Scientist: A helical glutamate, with both an arginine and a methionine of our minibinder against it, marks this site on precorrin-2 dehydrogenase from Clostridiaceae.

The target is: MKKYYPIMIDLEDKCCTIIGGGKVAERKAISLLEYKAKVRIVGPRLTSILAKLAEDKQILWVSRPYQWGDLDNSCLVYVATNDSDVNRLCYQEARQRGVPINIVDSPHLCDFIVPASIQRGDLSVMVSTNGKSPMLSRRIREELEKRYGQEYEEFVDLLGELRERVLNEIEDIEKRRQIFEAVVYSDILQQHSEGESKSLREKIEEIYKRMR

The starting binder is: SYLDDDDDPGARRYVRALKRLARLDKEGKFDEAFIERVEKEDGVMAKIFGHLARHYAEDPEFREEVRRR

Predicted complex (target, then binder):
């Protein structure tokens, strides 16, 4: 059984190649575009949505079947075809180039997976069982969505603002730590969700003023 | 089947967009003015939603498939 190393990868302006143009390729492309990757799709046909994205120059379409060399300059590769010969050749090219590859429905040939996750602005939480139980991963992700509500998006943004203020205004490292701790471990998120009149920003400001 | 991969972030975003279109259609809020407005929004994700909205309006088979879900 493979043990996948958990990392966050910066795909902005990186070429990510998808072999195939069906519905699986479409979903991968949309996910990659959300993270501002440069998406290239190689395949003789595209879905309607992918065709529109190609017309709008939001993706690069190479309108033909896969050929050796098509993985060149790729940060990562998805192979989303039903063609076992294409899959085998893509796997061999990826090995030669040292590029991470994910071959859909062939987990033993994958160098990476994308875990279940939630997003609340810049807060990410990922869940993986390394393929042992996708159903358990989904269940845990659904529980996390309920536990970490939309208020976390604003809270993380405010913590970012607080961090900049603290680093600029407070020299003492231990004092900085104490301020961050007081805000992060406070019950202000619980108070906010229970209908408190003060905003999260106001509550954080009160803590900072008391402790600075 | 690929369709059983329901926790892929891209797949979840796609389904949410489709459900939003069907809801707006049911509420009588899906019209050409709405489509034109969303097609003018900046950003790749806005463009994807605009393409979905246009496709929903123009393809009866797609619209029926979305309404069934």
């Amino acid at each position: 059984m493979k043990k996948y190393y958990p990392i966050m990868i910066d795909l902005e302006d990186k070429c990510c190649t998808i072999i195939g143009g069906g519905k699986v390729a479409e979903r991968k492309a949309i996910s990659l575009l959300e993270y501002k990757a440069k998406v290239r799709i190689v395949g003789p046909r595209l879905t309607s949505i992918l065709a529109k994205l190609a017309e709008d120059k939001q993706i690069l379409w190479v309108s033909r079947p896969y050929q050796w060399g098509d993985l060149d300059n790729s940060c990562l590769v998805y192979v989303a075809t039903n063609d076992s010969d294409v899959n085998r050749l893509c796997y061999q090219e990826a090995r030669q180039r040292g590029v991470p590859i994910n071959i859909v429905d062939s987990p033993h040939l994958c160098d990476f997976i994308v875990p279940a996750s939630i997003q609340r602005g810049d807060l990410s939480v990922m869940v993986s069982t390394n393929g042992k139980s996708p159903m358990l991963s989904r269940r845990i992700r659904e529980e996390l969505e309920k536990r970490y509500g939309q208020e976390y998006e604003e809270f993380v943004d405010l913590l970012g603002e607080l961090r900049e203020r603290v680093l600029n205004e407070i020299e003492d490292i231990e004092k900085r730590r104490q301020i961050f701790e007081a805000v992060v471990y406070s019950d202000i998120l619980q108070q906010h969700s229970e209908g408190e009149s003060k905003s999260l920003r106001e509550k954080i400001e009160e803590i900072y003023k008391r402790m600075r | 089947s690929y369709l059983d991969d329901d926790d892929d972030p891209g797949a979840r975003r796609y389904v949410r967009a489709l459900k939003r279109l069907a809801r707006l259609d049911k509420e009588g809020k899906f019209d050409e003015a709405f489509i034109e407005r969303v097609e003018k929004e900046d950003g790749v994700m806005a463009k994807i939603f605009g393409h979905l909205a246009r496709h929903y309006a123009e393809d009866p088979e797609f619209r029926e498939e979305v309404r069934r879900r």

Colleague: Every structure and binding effect here is computed rather than measured. Each variant makes replacements in the binder and is compared with the baseline, the best design so far.

Scientist: What does Asp7→Thr + Ala11→Lys do?

Colleague: It is expected to hurt. In the starting binder, loop residue Asp7 forms a salt bridge with target Arg141, and Ala11, in the first helix, rests against target Arg27. The variant cannot be placed reliably, so neither replacement can be singled out.

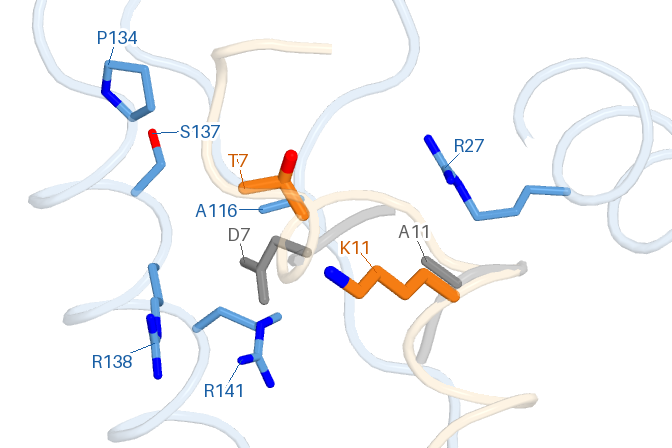
Asp7→Thr + Ala11→Lys near target Arg27, Ala116, Arg138 and Arg141, with old side chains gray, new ones orange and target residues blue. Each close-up shows one of several predicted models, with close polar atoms joined by dashes; the description keeps to bonds found in a majority of the models.

Scientist: And His51→Phe + Arg69→Asp?

Colleague: This pair is expected to help and becomes the baseline. In the binder's third helix, His51 touches target Lys52 and hydrogen-bonds to Asp56; phenylalanine instead lies against target Leu53 and Asp56. A nonpolar ring plausibly suits that leucine. Binder position 69 makes no lasting contact either way, though its charge reversal may contribute.

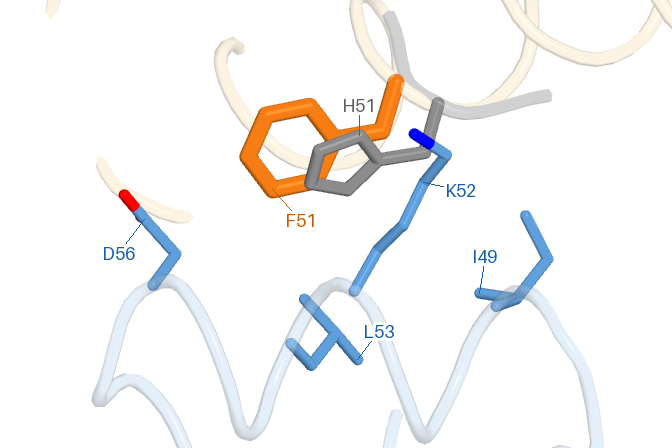
His51→Phe beside target Ile49, Lys52, Leu53 and Asp56.

Scientist: How about Asp5→Glu + His55→Arg?

Colleague: Together they are expected to hurt. Binder His55 hydrogen-bonds to target Ser48 and sits against Ile49, whereas arginine only grazes Ser48, and the binder shifts. Either acid at binder position 5 merely brushes the target, so losing the ring's fit is the likelier cause.

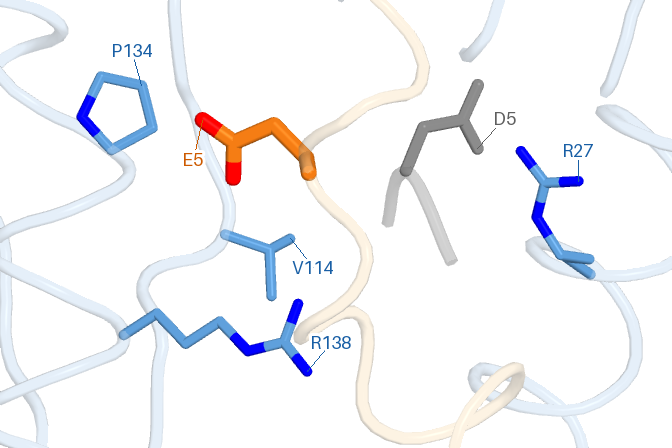
Asp5→Glu near target Arg27, Val114, Pro134 and Arg138.

Scientist: What about Asp7→Trp alone?

Colleague: That is expected to hurt. In this baseline, binder Asp7 touches target Ala116 and pairs with Arg138. Tryptophan removes the charge and adds bulk, but with no dependable bound arrangement, the cause stays uncertain.

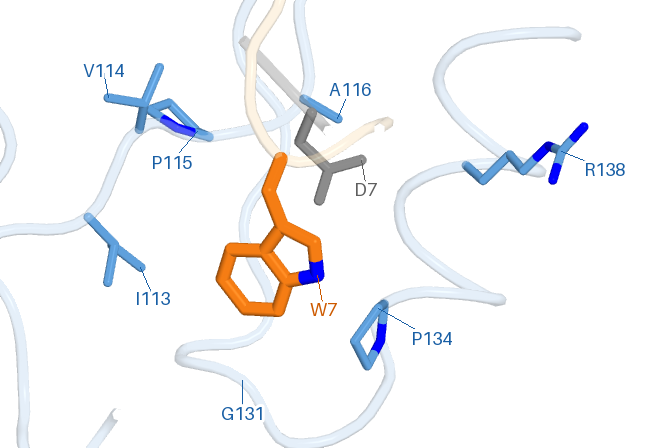
Asp7→Trp near target Val114, Ala116 and Arg138.

Scientist: How does Tyr2→Ile fare?

Colleague: It is expected to hurt. Both side chains lie against target Lys23, and isoleucine's backbone adds a hydrogen bond to target Arg27. The cost may lie elsewhere: binder Asp6 loses its salt bridge to that arginine, and binder Arg13 its hydrogen bond to target Tyr35.

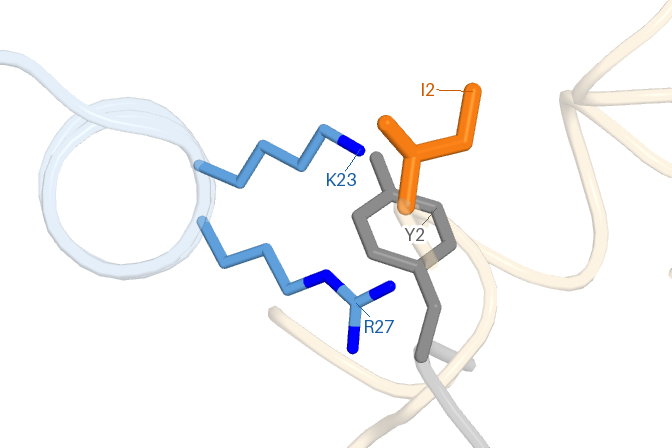
Tyr2→Ile beside target Lys23 and Arg27, with the old binder overlaid on the new pose.

Scientist: And Asp7→Thr + Val44→His?

Colleague: Little change is expected, so the baseline stays. Threonine gives up the salt bridge to target Arg138 but hydrogen-bonds to the backbone of target Val114. Binder Val44 hardly reaches the target, while histidine bonds to the backbone of target Leu33 and touches Glu34 and Lys36. These gains may offset the lost charge pair.

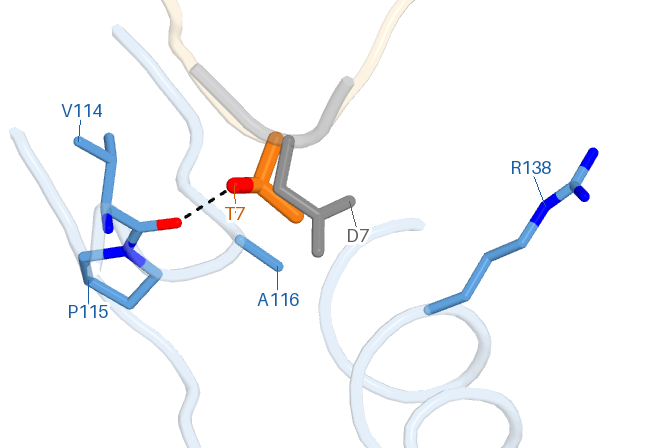
Asp7→Thr near target Val114, Pro115, Ala116 and Arg138.

Scientist: What comes of Asp8→Asn + Val44→Leu?

Colleague: The combination is expected to hurt. Leucine gains contact with target Leu33 and Gln58, but asparagine loses the loop aspartate's hydrogen bond to target Ser31 and its contact with Val114. A charged carboxylate may be the better partner for that serine.

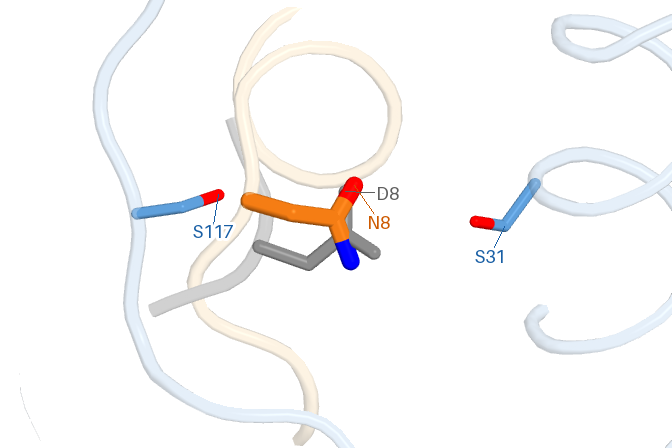
Asp8→Asn near target Ser31 and Ser117, with the old binder overlaid on the new pose.

Scientist: And Asp7→Pro + Glu65→Asp?

Colleague: These are expected to hurt. Binder Asp7 loses its salt bridge to target Arg138, and Glu65, in the fourth helix, loses its own to target Lys23. Neither new residue holds a contact, presumably because proline has no charge and aspartate has less reach.

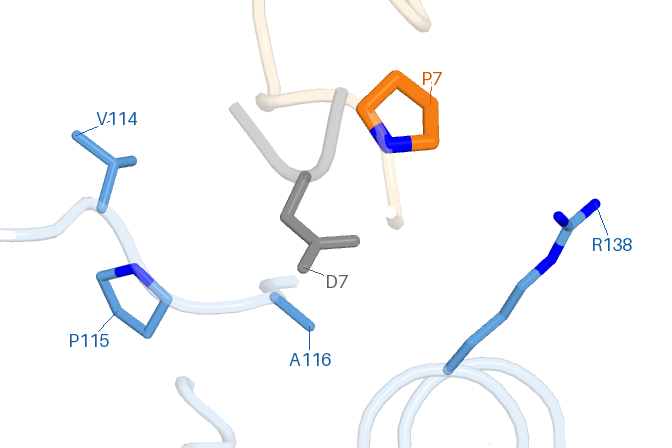
Asp7→Pro near target Val114, Pro115, Ala116 and Arg138.

Scientist: What about Asp7→Pro + Met45→Pro?

Colleague: This variant is expected to hurt badly. In the baseline, Asp7 pairs with target Arg138 and Met45 leans on target Glu34; with both prolines, no reliable placement emerges. Proline lacks a backbone amide hydrogen, so it may also disrupt the binder's third helix.

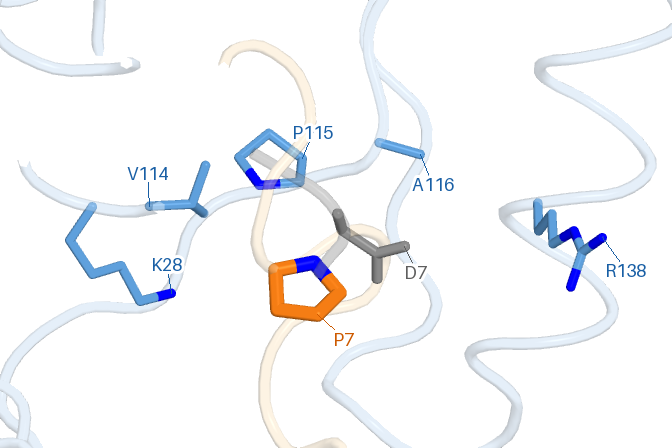
Asp7→Pro near target Lys28, Val114, Ala116 and Arg138.

Scientist: What does Tyr14→Phe do?

Colleague: Removing that hydroxyl is expected to hurt. The ring, on the binder's first helix, still lies against target Glu26, Arg27 and Ile30, and also reaches Ile49. The hydrogen bond to target Glu26 disappears, however, which suggests the polar tip matters.

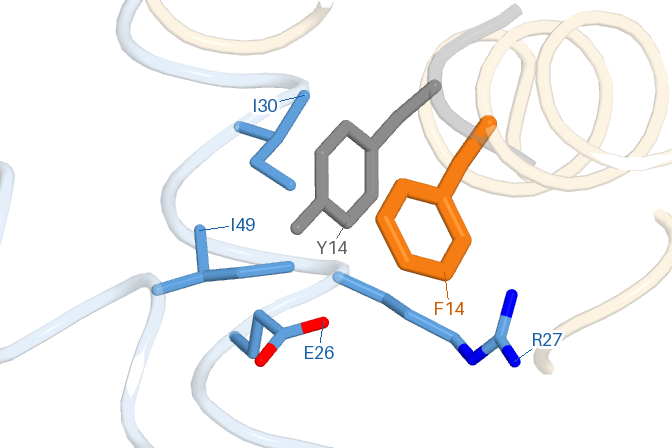
Tyr14→Phe among target Glu26, Arg27, Ile30 and Ile49.

Scientist: And Asp4→Gln + Arg13→Tyr?

Colleague: The expected effect is about neutral, and neither is kept. Binder Arg13 pairs with target Glu34 and hydrogen-bonds to Tyr35 and Gln119; tyrosine rests on target Ile30 instead. Binder position 4 loses only a faint contact. As the binder shifts, its Asp5 finds a salt bridge with target Arg141, which may compensate.

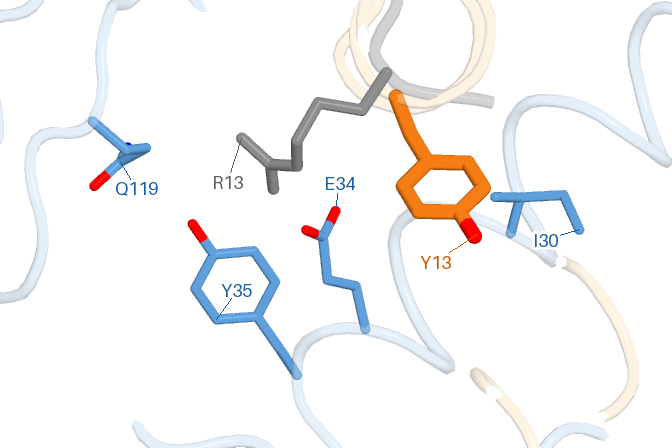
Arg13→Tyr near target Ile30, Glu34, Tyr35 and Gln119.

Scientist: How does Asp8→Tyr + His55→Asn compare?

Colleague: It is expected to hurt. Tyrosine touches target Ser31 and Val114 but lacks aspartate's hydrogen bond to the serine. Asparagine keeps histidine's bond to target Ser48 and adds one to Lys52, yet offers no ring. The binder also moves, so the cause is hard to assign.

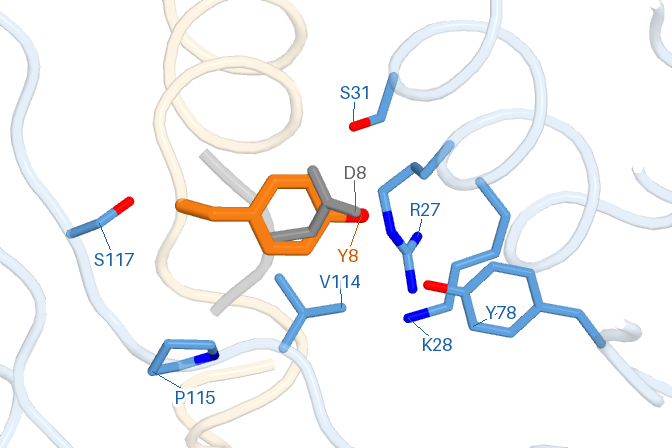
Asp8→Tyr near target Lys28, Ser31, Val114 and Ser117.

Scientist: And Arg13→Ala?

Colleague: The truncation is expected to hurt. Alanine scarcely reaches target Glu34, and arginine's salt bridge and hydrogen bonds are gone. Unlike tyrosine, it offers almost no packing in return, which may explain the difference.

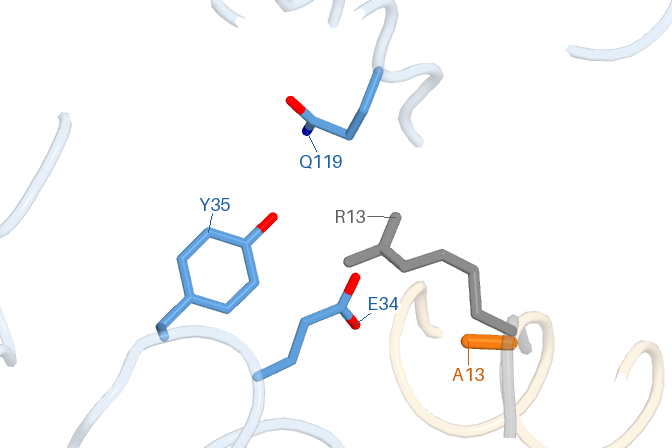
Arg13→Ala near target Glu34, Tyr35 and Gln119.

Scientist: What about Met45→Arg?

Colleague: That is expected to help, and it joins the baseline. Arginine lies against target Glu34 as methionine does, but adds a salt bridge, the likely source of the gain. Nearby, binder Val44 and Ile48 settle against the same glutamate, while binder Leu52 loosens from target Ile49.

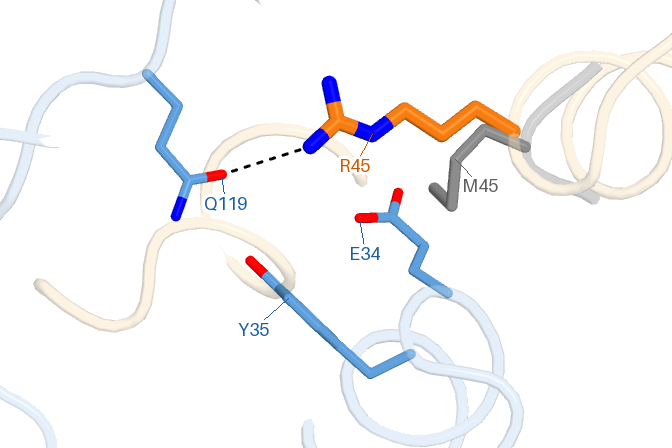
Met45→Arg near target Glu34, Tyr35 and Gln119, with the old binder overlaid on the new pose.

Scientist: How does Leu52→Ile fare?

Colleague: No real change is expected, so the baseline stands. Isoleucine sits against target Ile49, which leucine only brushes, but that closer contact brings no evident benefit.

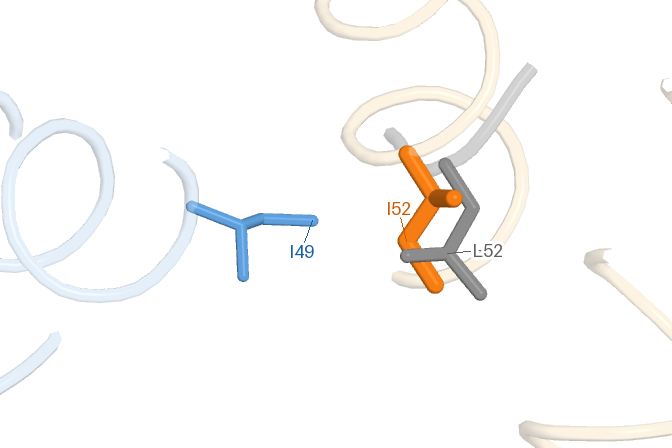
Leu52→Ile beside target Ile49.

Scientist: And Val44→Leu + Ile48→Leu?

Colleague: Those are expected to hurt. Binder position 44 still touches target Glu34 and Lys36, but position 48 loses target Leu33, and binder Arg45 loses its salt bridge. Side-chain shape here may help position that arginine.

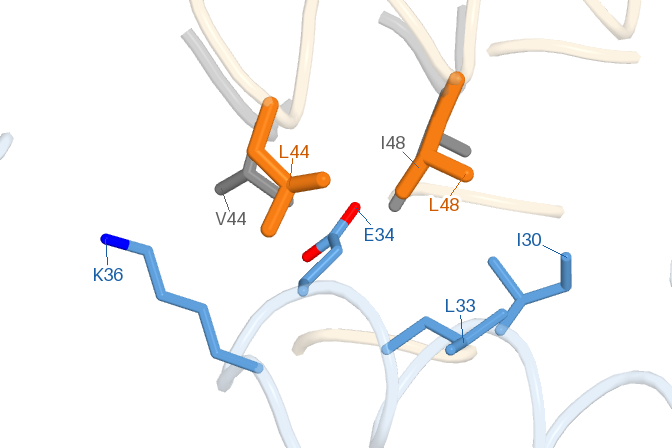
Val44→Leu + Ile48→Leu near target Ile30, Leu33, Glu34 and Lys36.

Scientist: What does Leu52→Ile + His55→Phe do?

Colleague: The pair is expected to help, and both are kept. Phenylalanine gives up histidine's hydrogen bond to target Ser48 but covers Ser48, Ile49 and now Lys52. Binder Ile52 only skims target Ile49 here and is neutral alone, so the nonpolar ring probably supplies the gain.

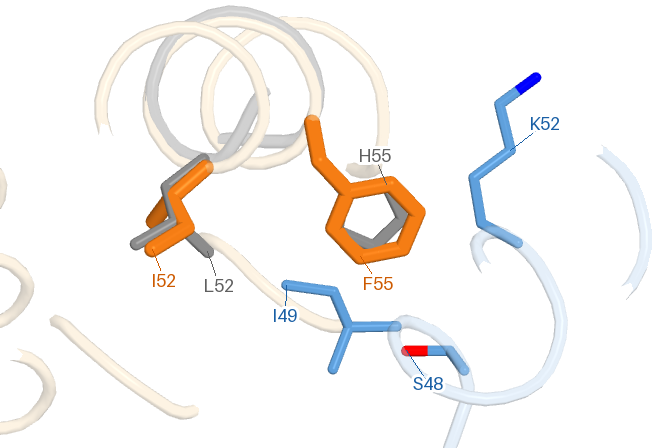
Leu52→Ile + His55→Phe beside target Ser48, Ile49 and Lys52.

Scientist: Which design is best overall?

Colleague: The one carrying Met45→Arg + His51→Phe + Leu52→Ile + His55→Phe + Arg69→Asp. It is predicted to be far better than the start, with a confidently modeled interface.

Its sequence is: SYLDDDDDPGARRYVRALKRLARLDKEGKFDEAFIERVEKEDGVRAKIFGFIARFYAEDPEFREEVRRD

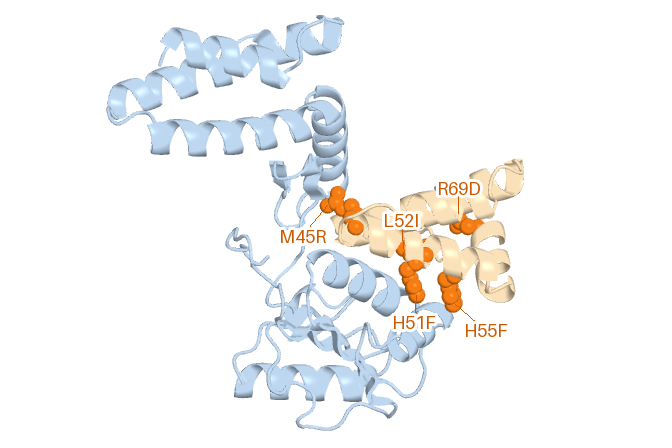
The whole final complex, with the target pale blue, the binder pale orange and side chains that differ from the start as orange spheres.

Scientist: So what does this target want from a binder?

Colleague: The predictions favor phenylalanines at binder positions 51 and 55, over target Ile49 and Lys52, and arginines at 13 and 45, around target Glu34. They favor binder Tyr2 and Tyr14 near target Glu26, and Val44 and Ile48 flanking binder Arg45. They also favor an acidic binder loop, with Asp6 facing target Arg27 and Lys28, Asp7 facing target Arg138, and Asp8 facing target Ser31.

In the binder, they argue against tryptophan at 7, alanine at 13, isoleucine at 2 and removing Tyr14's hydroxyl. Prolines at 7 and 45, and replacements of Asp8, also look unfavorable, though that evidence comes only from paired replacements.